The nanobody covered a surface of a bacterial nucleotidyltransferase domain-containing protein made up of a helical face and the strands and loops beside it. The helical face mixed exposed tyrosines and aliphatic side chains with acidic ones, while the strand region offered a largely hydrophobic patch edged by aspartates. All structures and outcomes here were predicted by computation, and none was checked by experiment.

Target sequence: MPEIVEKIKTDLKKSLDKIYADKLKRLILFGSYARGDARSDSDMDFLVVLDIKDSELNVYDEISRMNDDVYDLVLEHEVTISVVPISEEKYQYSIMPFIVNARNEGIAA

Starting nanobody: QVQLQESGGGLVQAGGSLRLSCAVSGIFIFLYQMYWYRQAPGKQRELVAIISPNGKVRYADSAKGRFTISRDNTKNTVYLQMDNLKPEDTAVYYCNAKFLILSYWGQGTQVTVSS

Predicted starting complex, target first:
Amino acid sequence: MPEIVEKIKTDLKKSLDKIYADKLKRLILFGSYARGDARSDSDMDFLVVLDIKDSELNVYDEISRMNDDVYDLVLEHEVTISVVPISEEKYQYSIMPFIVNARNEGIAA
Amino acid sequence: QVQLQESGGGLVQAGGSLRLSCAVSGIFIFLYQMYWYRQAPGKQRELVAIISPNGKVRYADSAKGRFTISRDNTKNTVYLQMDNLKPEDTAVYYCNAKFLILSYWGQGTQVTVSS
């Protein structure tokens, strides 16, 4: 795992811990960076698993809550970062391909 | 089919201005975080500006005070106004649209600033 990826994982985790505290259940790096086949134009993709009921989780609200911290990291490290907020229920039981891949290949931060 | 088409690049004298456009088809940008990046020959791609779906903006230090990112969701287009251009702004400029796992890139437009 390249040093920059570890730095971003650590910094993002710190920021999200401040925002969510006990509601942050998991932070999972997935996609090309987790597989080790990222290209220079690849996004660094993170699942943000939250202790919020799936019926109450508004994706736009959660992305908006995280955006300032994510943008700071993108600017500092010049790596495109995507955050995907989901419920613990969806992380555990969803059959959507990218969630299945994150469960199987993802790297916890 | 999603397509991001940059335009508005060209040759300009130092101190001049250019307005880049990124016209998007195949998706509606109102959900998307929109970015401008640039890449000079032999250098790594660098972020220039960000605009969120709700219009919050952030800029790289090299762009602050000279560049302005904006979006027009009704035209499905993002802009980069570049003022007081310097030779070091010479690069290919790319737009990028991102939402959740979705990420789309344009082909780029060349900006050349002569001294």
């Amino acid at each position: 795992m390249p040093e920059i990826v570890e730095k971003i994982k650590t910094d993002l985790k710190k920021s999200l811990d401040k925002i969510y505290a006990d509601k942050l259940k998991r932070l999972i790096l997935f996609g090309s960076y987790a597989r080790g086949d990222a290209r220079s134009d690849s996004d660094m993709d993170f699942l943000v698993v939250l202790d919020i009921k799936d019926s109450e989780l508004n994706v736009y609200d959660e992305i908006s809550r995280m955006n300032d911290d994510v943008y700071d990291l993108v600017l500092e490290h010049e790596v495109t970062i995507s955050v995907v907020p989901i419920s613990e229920e969806k992380y555990q039981y969803s059959i959507m391909p990218f969630i299945v891949n994150a469960r199987n290949e993802g790297i916890a931060a | 089919q999603v397509q991001l088409q940059e335009s508005g690049g060209g040759l300009v004298q130092a101190g001049g201005s250019l307005r880049l456009s990124c016209a998007v088809s195949g998706i509606f940008i109102f959900l998307y975080q929109m970015y401008w990046y640039r890449q000079a020959p032999g250098k790594q791609r660098e972020l220039v500006a960000i605009i969120s779906p709700n219009g919050k903006v952030r800029y790289a230090d090299s762009a602050k005070g000279r560049f302005t990112i904006s979006r027009d969701n009704t035209k499905n287009t993002v802009y980069l106004q570049m003022d007081n251009l310097k030779p070091e702004d010479t690069a290919v400029y790319y737009c990028n649209a991102k939402f959740l796992i979705l990420s789309y890139w344009g082909q780029g437009t060349q900006v050349t600033v002569s001294s």

Residues are numbered sequentially along each chain, without an antibody numbering scheme. Each candidate was made from, and compared with, the best design up to that point, called the parent sequence.

## Candidate 1: Q33E

The binder's Q33, in CDR1, hydrogen-bonded to target N67 and Y71 and lay against the Y71 ring. With Q33E, the predicted hold on the target was much firmer, and this became the parent sequence. E33 kept its Y71 interactions but released N67, while binder K56 gained a hydrogen bond to N67 and packing against target D68. These modest shifts did not clearly explain so large a gain.

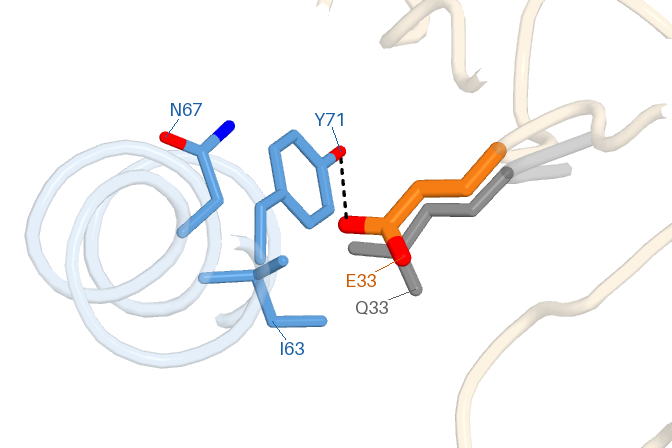
Q33E beside target I63, N67 and Y71, with the old side chain in gray, the new one in orange and target residues in blue. Dashes in these pictures mark polar contacts in a single prediction; some don't hold up in repeat predictions, and the text doesn't count them.

## Candidate 2: R58K+I101L

R58, in CDR2, formed salt bridges with target D68 and D72 and rested on Y71 and L75; I101, in CDR3, touched target F30 and F98. R58K+I101L impaired predicted binding. K58 kept the salt bridges but no longer packed against D68, while L101 additionally reached target D45 and V84, and binder L100 met I63. This candidate alone could not show which mutation was responsible.

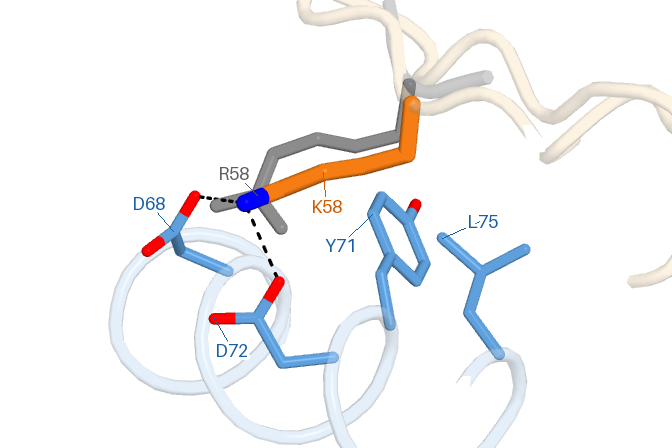
R58K with target D68, Y71, D72 and L75.

## Candidate 3: S52Y

S52, in CDR2, sat against target Y71. With S52Y, the complex was predicted to form far less readily. No reliable binding pose emerged, probably because a tyrosine ring could not fit where serine had tucked against the helix.

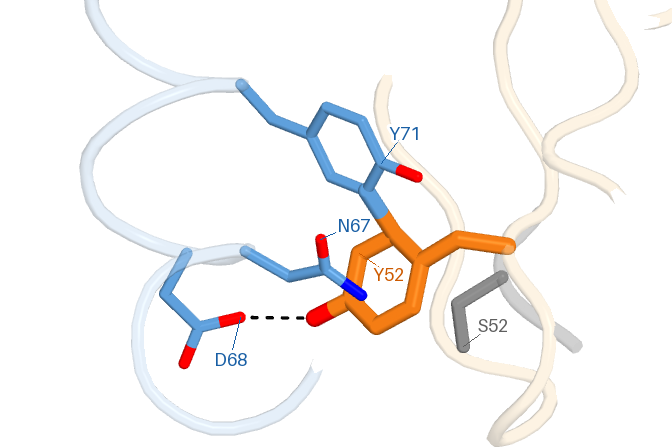
S52Y with target N67, D68 and Y71.

## Candidate 4: Y35K+L100V

Binder Y35 only grazed target Y71, whereas L100, in CDR3, nestled against target V59 and V84. The computed verdict on Y35K+L100V was much worse binding. The nanobody could not be placed with confidence. Valine may have fallen short of the hydrophobic patch, or lysine may have been a poor replacement for an aromatic ring.

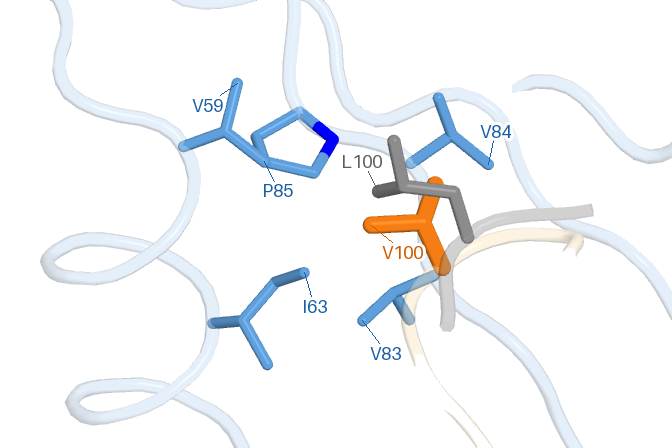
L100V with target V59, I63, V83, V84 and P85.

## Candidate 5: R58V

R58 spanned target D68, Y71, D72 and L75. The predicted effect of R58V was a large reduction in binding, with no convincing pose. A short, uncharged side chain presumably could neither reach nor pair with the aspartates.

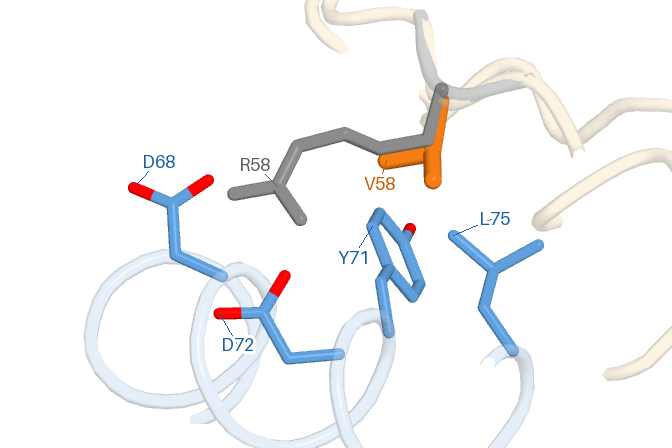
R58V overlaid on the parent's pose, with target D68, Y71, D72 and L75.

## Candidate 6: I101G

I101 leaned on the target's F30 and F98 rings. Against the parent sequence, I101G had a far looser predicted hold, and its placement was uncertain. Glycine likely left that hydrophobic patch uncovered and made CDR3 more flexible.

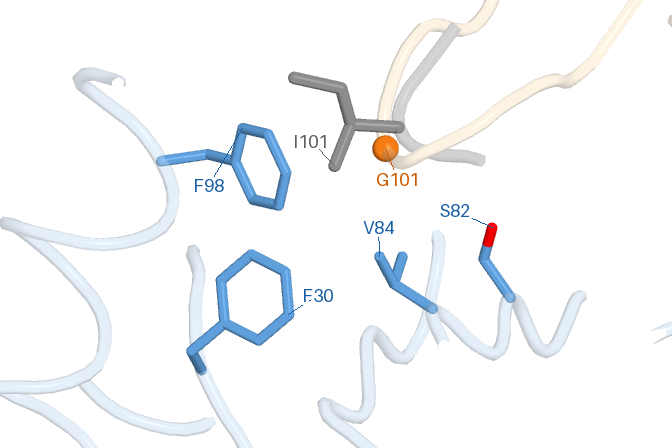
I101G with target F30, S82, V84 and F98.

## Candidate 7: R58K

R58, the partner of target D68 and D72, was now mutated to lysine alone. R58K severely impaired predicted binding. The salt bridges survived and binder R45 gained a hydrogen bond to the backbone of target S40, but packing against D68 was lost. Charge was apparently insufficient, and arginine's broad, flat guanidinium may have fitted better. Since candidate 2 suffered less, I101L seemed to have offset part of the cost.

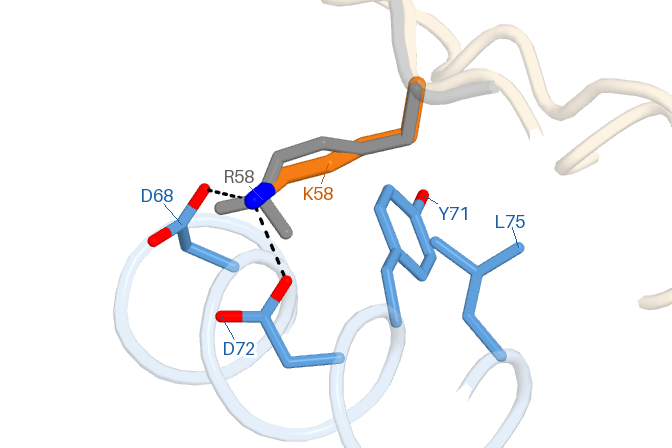
R58K with target D68, Y71, D72 and L75.

## Candidate 8: E33T

E33 hydrogen-bonded to target Y71 and lay against its ring. With E33T, the complex was expected to form about as readily, and E33 was retained. Threonine reproduced those interactions, although binder K56 lost its bond to target N67. Neither that bond nor a negative charge at position 33 therefore seemed essential.

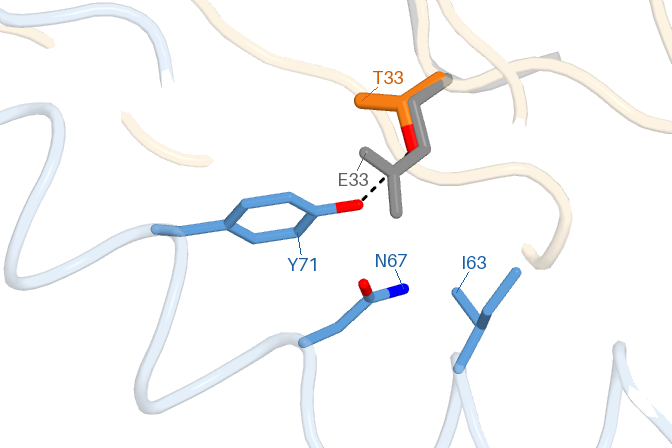
E33T with target I63, N67 and Y71.

## Candidate 9: N54G+F99N

N54, in CDR2, just brushed target S64, and F99, in CDR3, made only slight contact with target I63. For N54G+F99N, the predicted verdict was sharply worsened binding, without a trustworthy pose. Such light contacts did not explain the loss; either residue may have helped shape its loop.

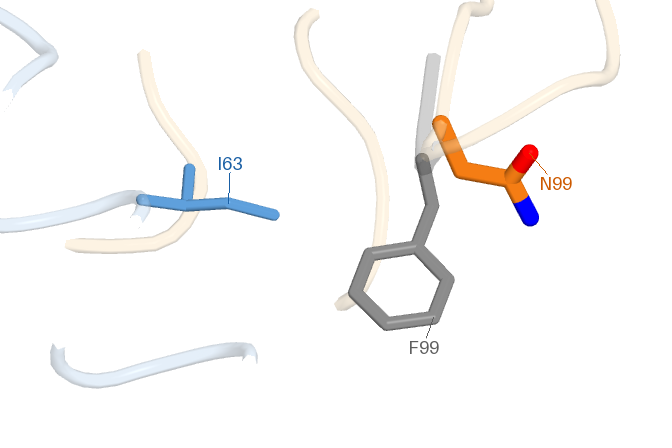
F99N with target I63.

## Candidate 10: S52F+I101Q

S52 touched target Y71, and I101 touched target F30 and F98. The modelled effect of S52F+I101Q was a steep drop in binding. No dependable pose was found. Crowding at position 52 and a polar amide against aromatic rings were both plausible causes.

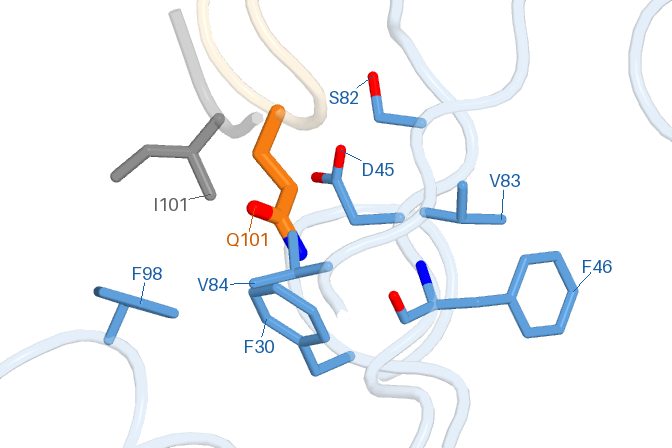
I101Q overlaid on the parent's pose, with target F30, D45, F46, S82, V83, V84 and F98.

## Candidate 11: N54E

N54 lay at the edge of contact with target S64. N54E gave a firmer predicted hold and was carried into the parent sequence. E54 hydrogen-bonded to target S64 and N67, and binder K56 gained a bond to the S64 backbone. The longer side chain probably brought its acceptor oxygens within reach of the helix.

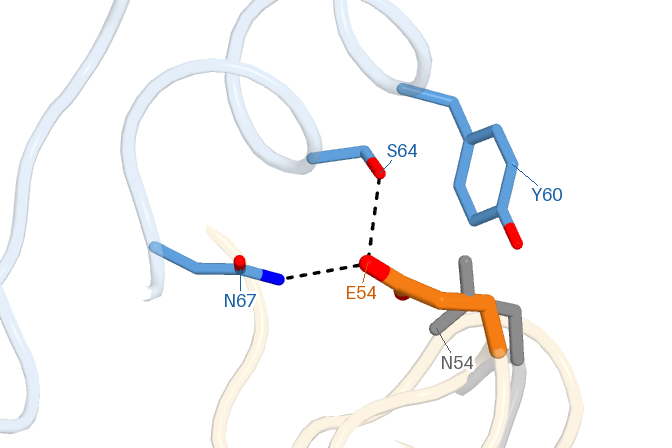
N54E with target Y60, S64 and N67.

## Candidate 12: P53M+I101L

P53, in CDR2, rested on target Y60, and I101 on target F30 and F98. P53M+I101L improved predicted binding, and both mutations joined the parent sequence. M53 extended from Y60 to I63, while L101 added D45 and V84 to its partners. Broader packing likely outweighed the approach of binder E46 to the like-charged target E78. Candidates 2 and 7 suggested that leucine contributed, but methionine's share was unknown.

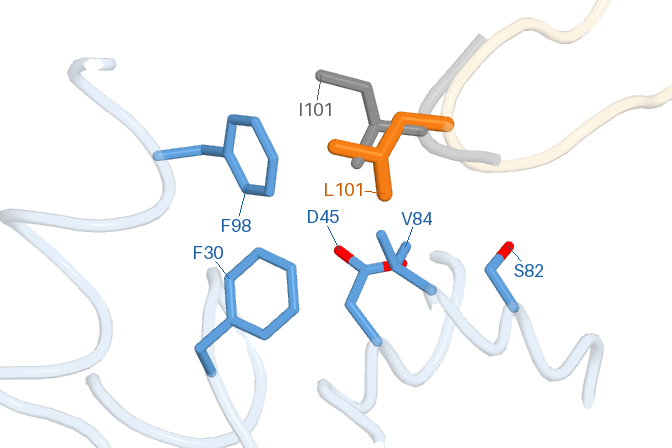
I101L with target F30, D45, S82, V84 and F98.

## Candidate 13: S52N

S52 still lay against target Y71. With S52N, the complex was predicted to form much less readily. N52 kept that contact, but binder M53 lost target I63, E54 lost N67, and K56 lost the S64 backbone. Even slight extra bulk appeared to displace CDR2.

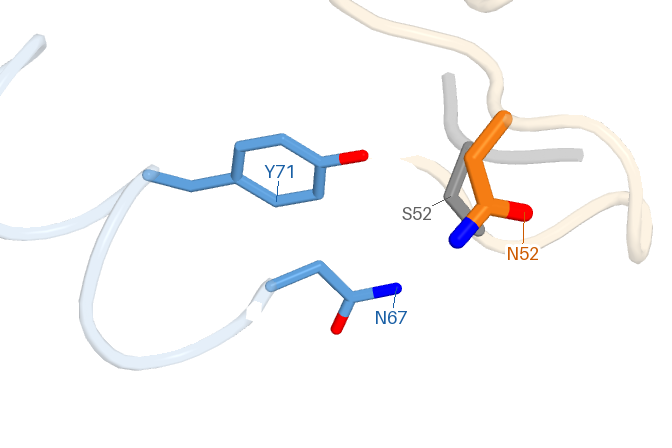
S52N with target N67 and Y71.

## Candidate 14: E54D+F99M

E54 hydrogen-bonded to target S64 and N67, and F99 now lay against target V59 and Y60. The verdict on E54D+F99M was far weaker predicted binding. D54 made no lasting contact, and M99 kept only Y60. Binder L31, M53 and K56 also lost contacts. Aspartate was probably too short, though removing the phenyl ring may have mattered too.

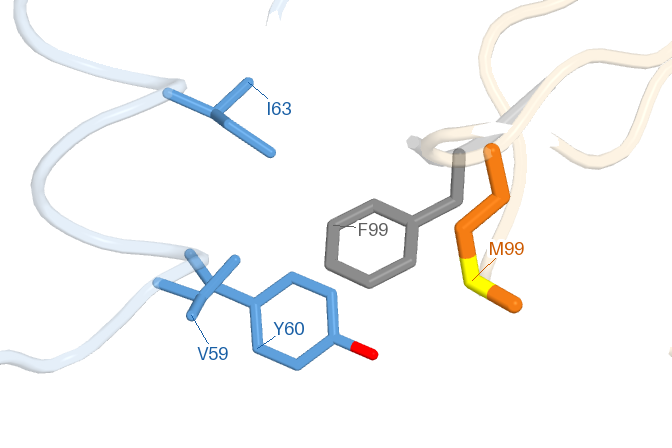
F99M with target V59, Y60 and I63.

## Candidate 15: I50M+F99S

I50, in CDR2, pressed on target Y71, and F99 on target V59 and Y60. The computed effect of I50M+F99S was a large loss of binding, with no well-defined pose. Serine presumably gave up hydrophobic packing, but methionine could also have disturbed the fit around Y71.

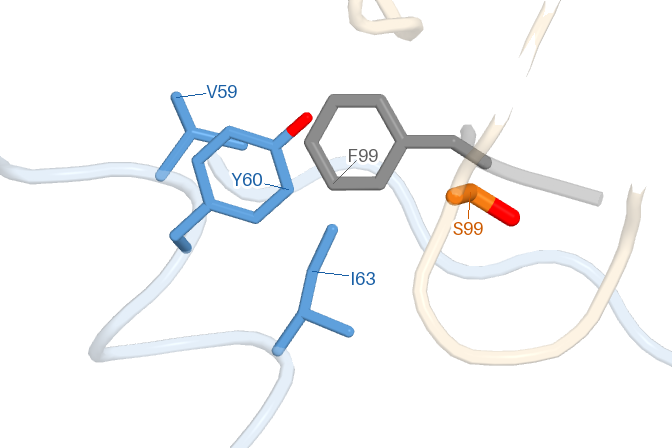
F99S with target V59, Y60 and I63.

## Candidate 16: L31W+E33G

L31, in CDR1, touched target Y60, while E33 bonded to and packed against target Y71. The predicted hold of L31W+E33G was looser than that of the parent sequence. W31 stayed on Y60, joined by binder F30, and M53 reached target S64. However, G33 scarcely met Y71, and K56 lost its bonds to S64 and N67. Losing the grip on Y71 was a likely cause, though tryptophan's effect was not separated.

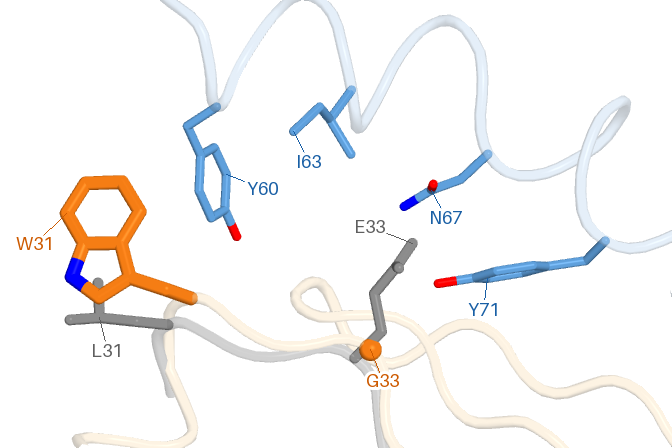
L31W+E33G with target Y60, I63, N67 and Y71.

## Candidate 17: S52M

The small S52 side chain abutted target Y71. S52M greatly impaired predicted binding. M52 touched both N67 and Y71, but binder E54 lost its bond to S64, and K56 its bonds to S64 and N67. The added contact apparently came at the expense of the loop's hydrogen bonds.

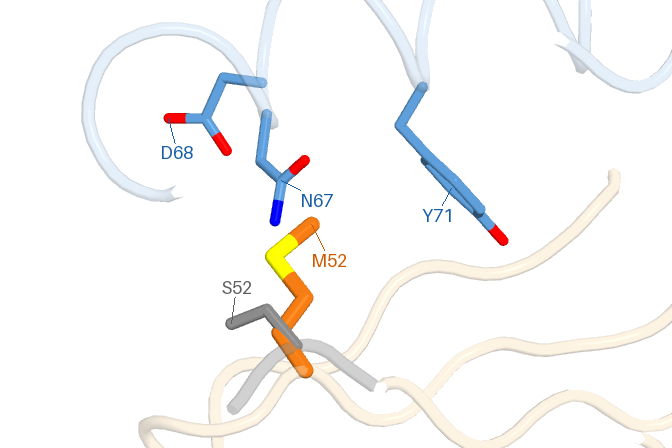
S52M with target N67, D68 and Y71.

## What the predictions favored

The best design carried Q33E+P53M+N54E+I101L. Its interface was modelled with confidence, and it was predicted to bind far better than the starting nanobody.

Final sequence: QVQLQESGGGLVQAGGSLRLSCAVSGIFIFLYEMYWYRQAPGKQRELVAIISMEGKVRYADSAKGRFTISRDNTKNTVYLQMDNLKPEDTAVYYCNAKFLLLSYWGQGTQVTVSS

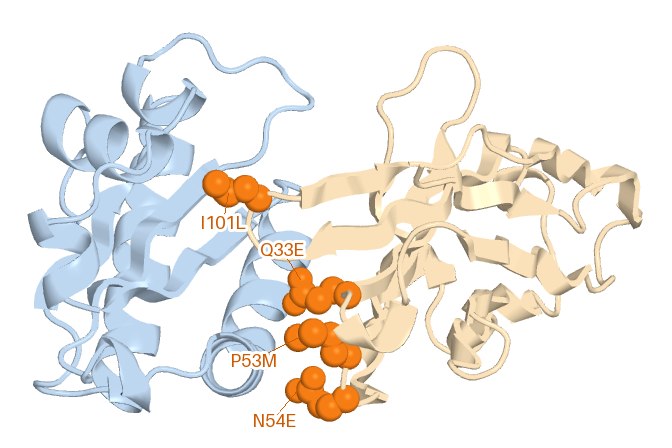
The final complex, with the target in pale blue, the binder in pale orange and the mutated side chains as orange spheres.

On the helical face, the predictions favored surrounding target Y71 with binder I50, a small serine at 52, and glutamate or threonine at 33 to hydrogen-bond to it. They favored arginine at 58 across target D68 and D72, and glutamate at 54 to reach S64 and N67, with binder K56 alongside pairing with D68.

Toward the strands, they favored a hydrophobic CDR3, with leucine at 101 covering target F30, V84 and F98, and binder K98 paired with target D43. Binder L31, M53, F99 and L100 covered the patch around target V59, Y60 and I63, although none was mutated in isolation.

The clearest things to avoid were larger side chains at 52, lysine or valine at 58, and glycine at 101. Replacing F99 or shortening position 54 also fared poorly in the predictions, but only in combination with other mutations.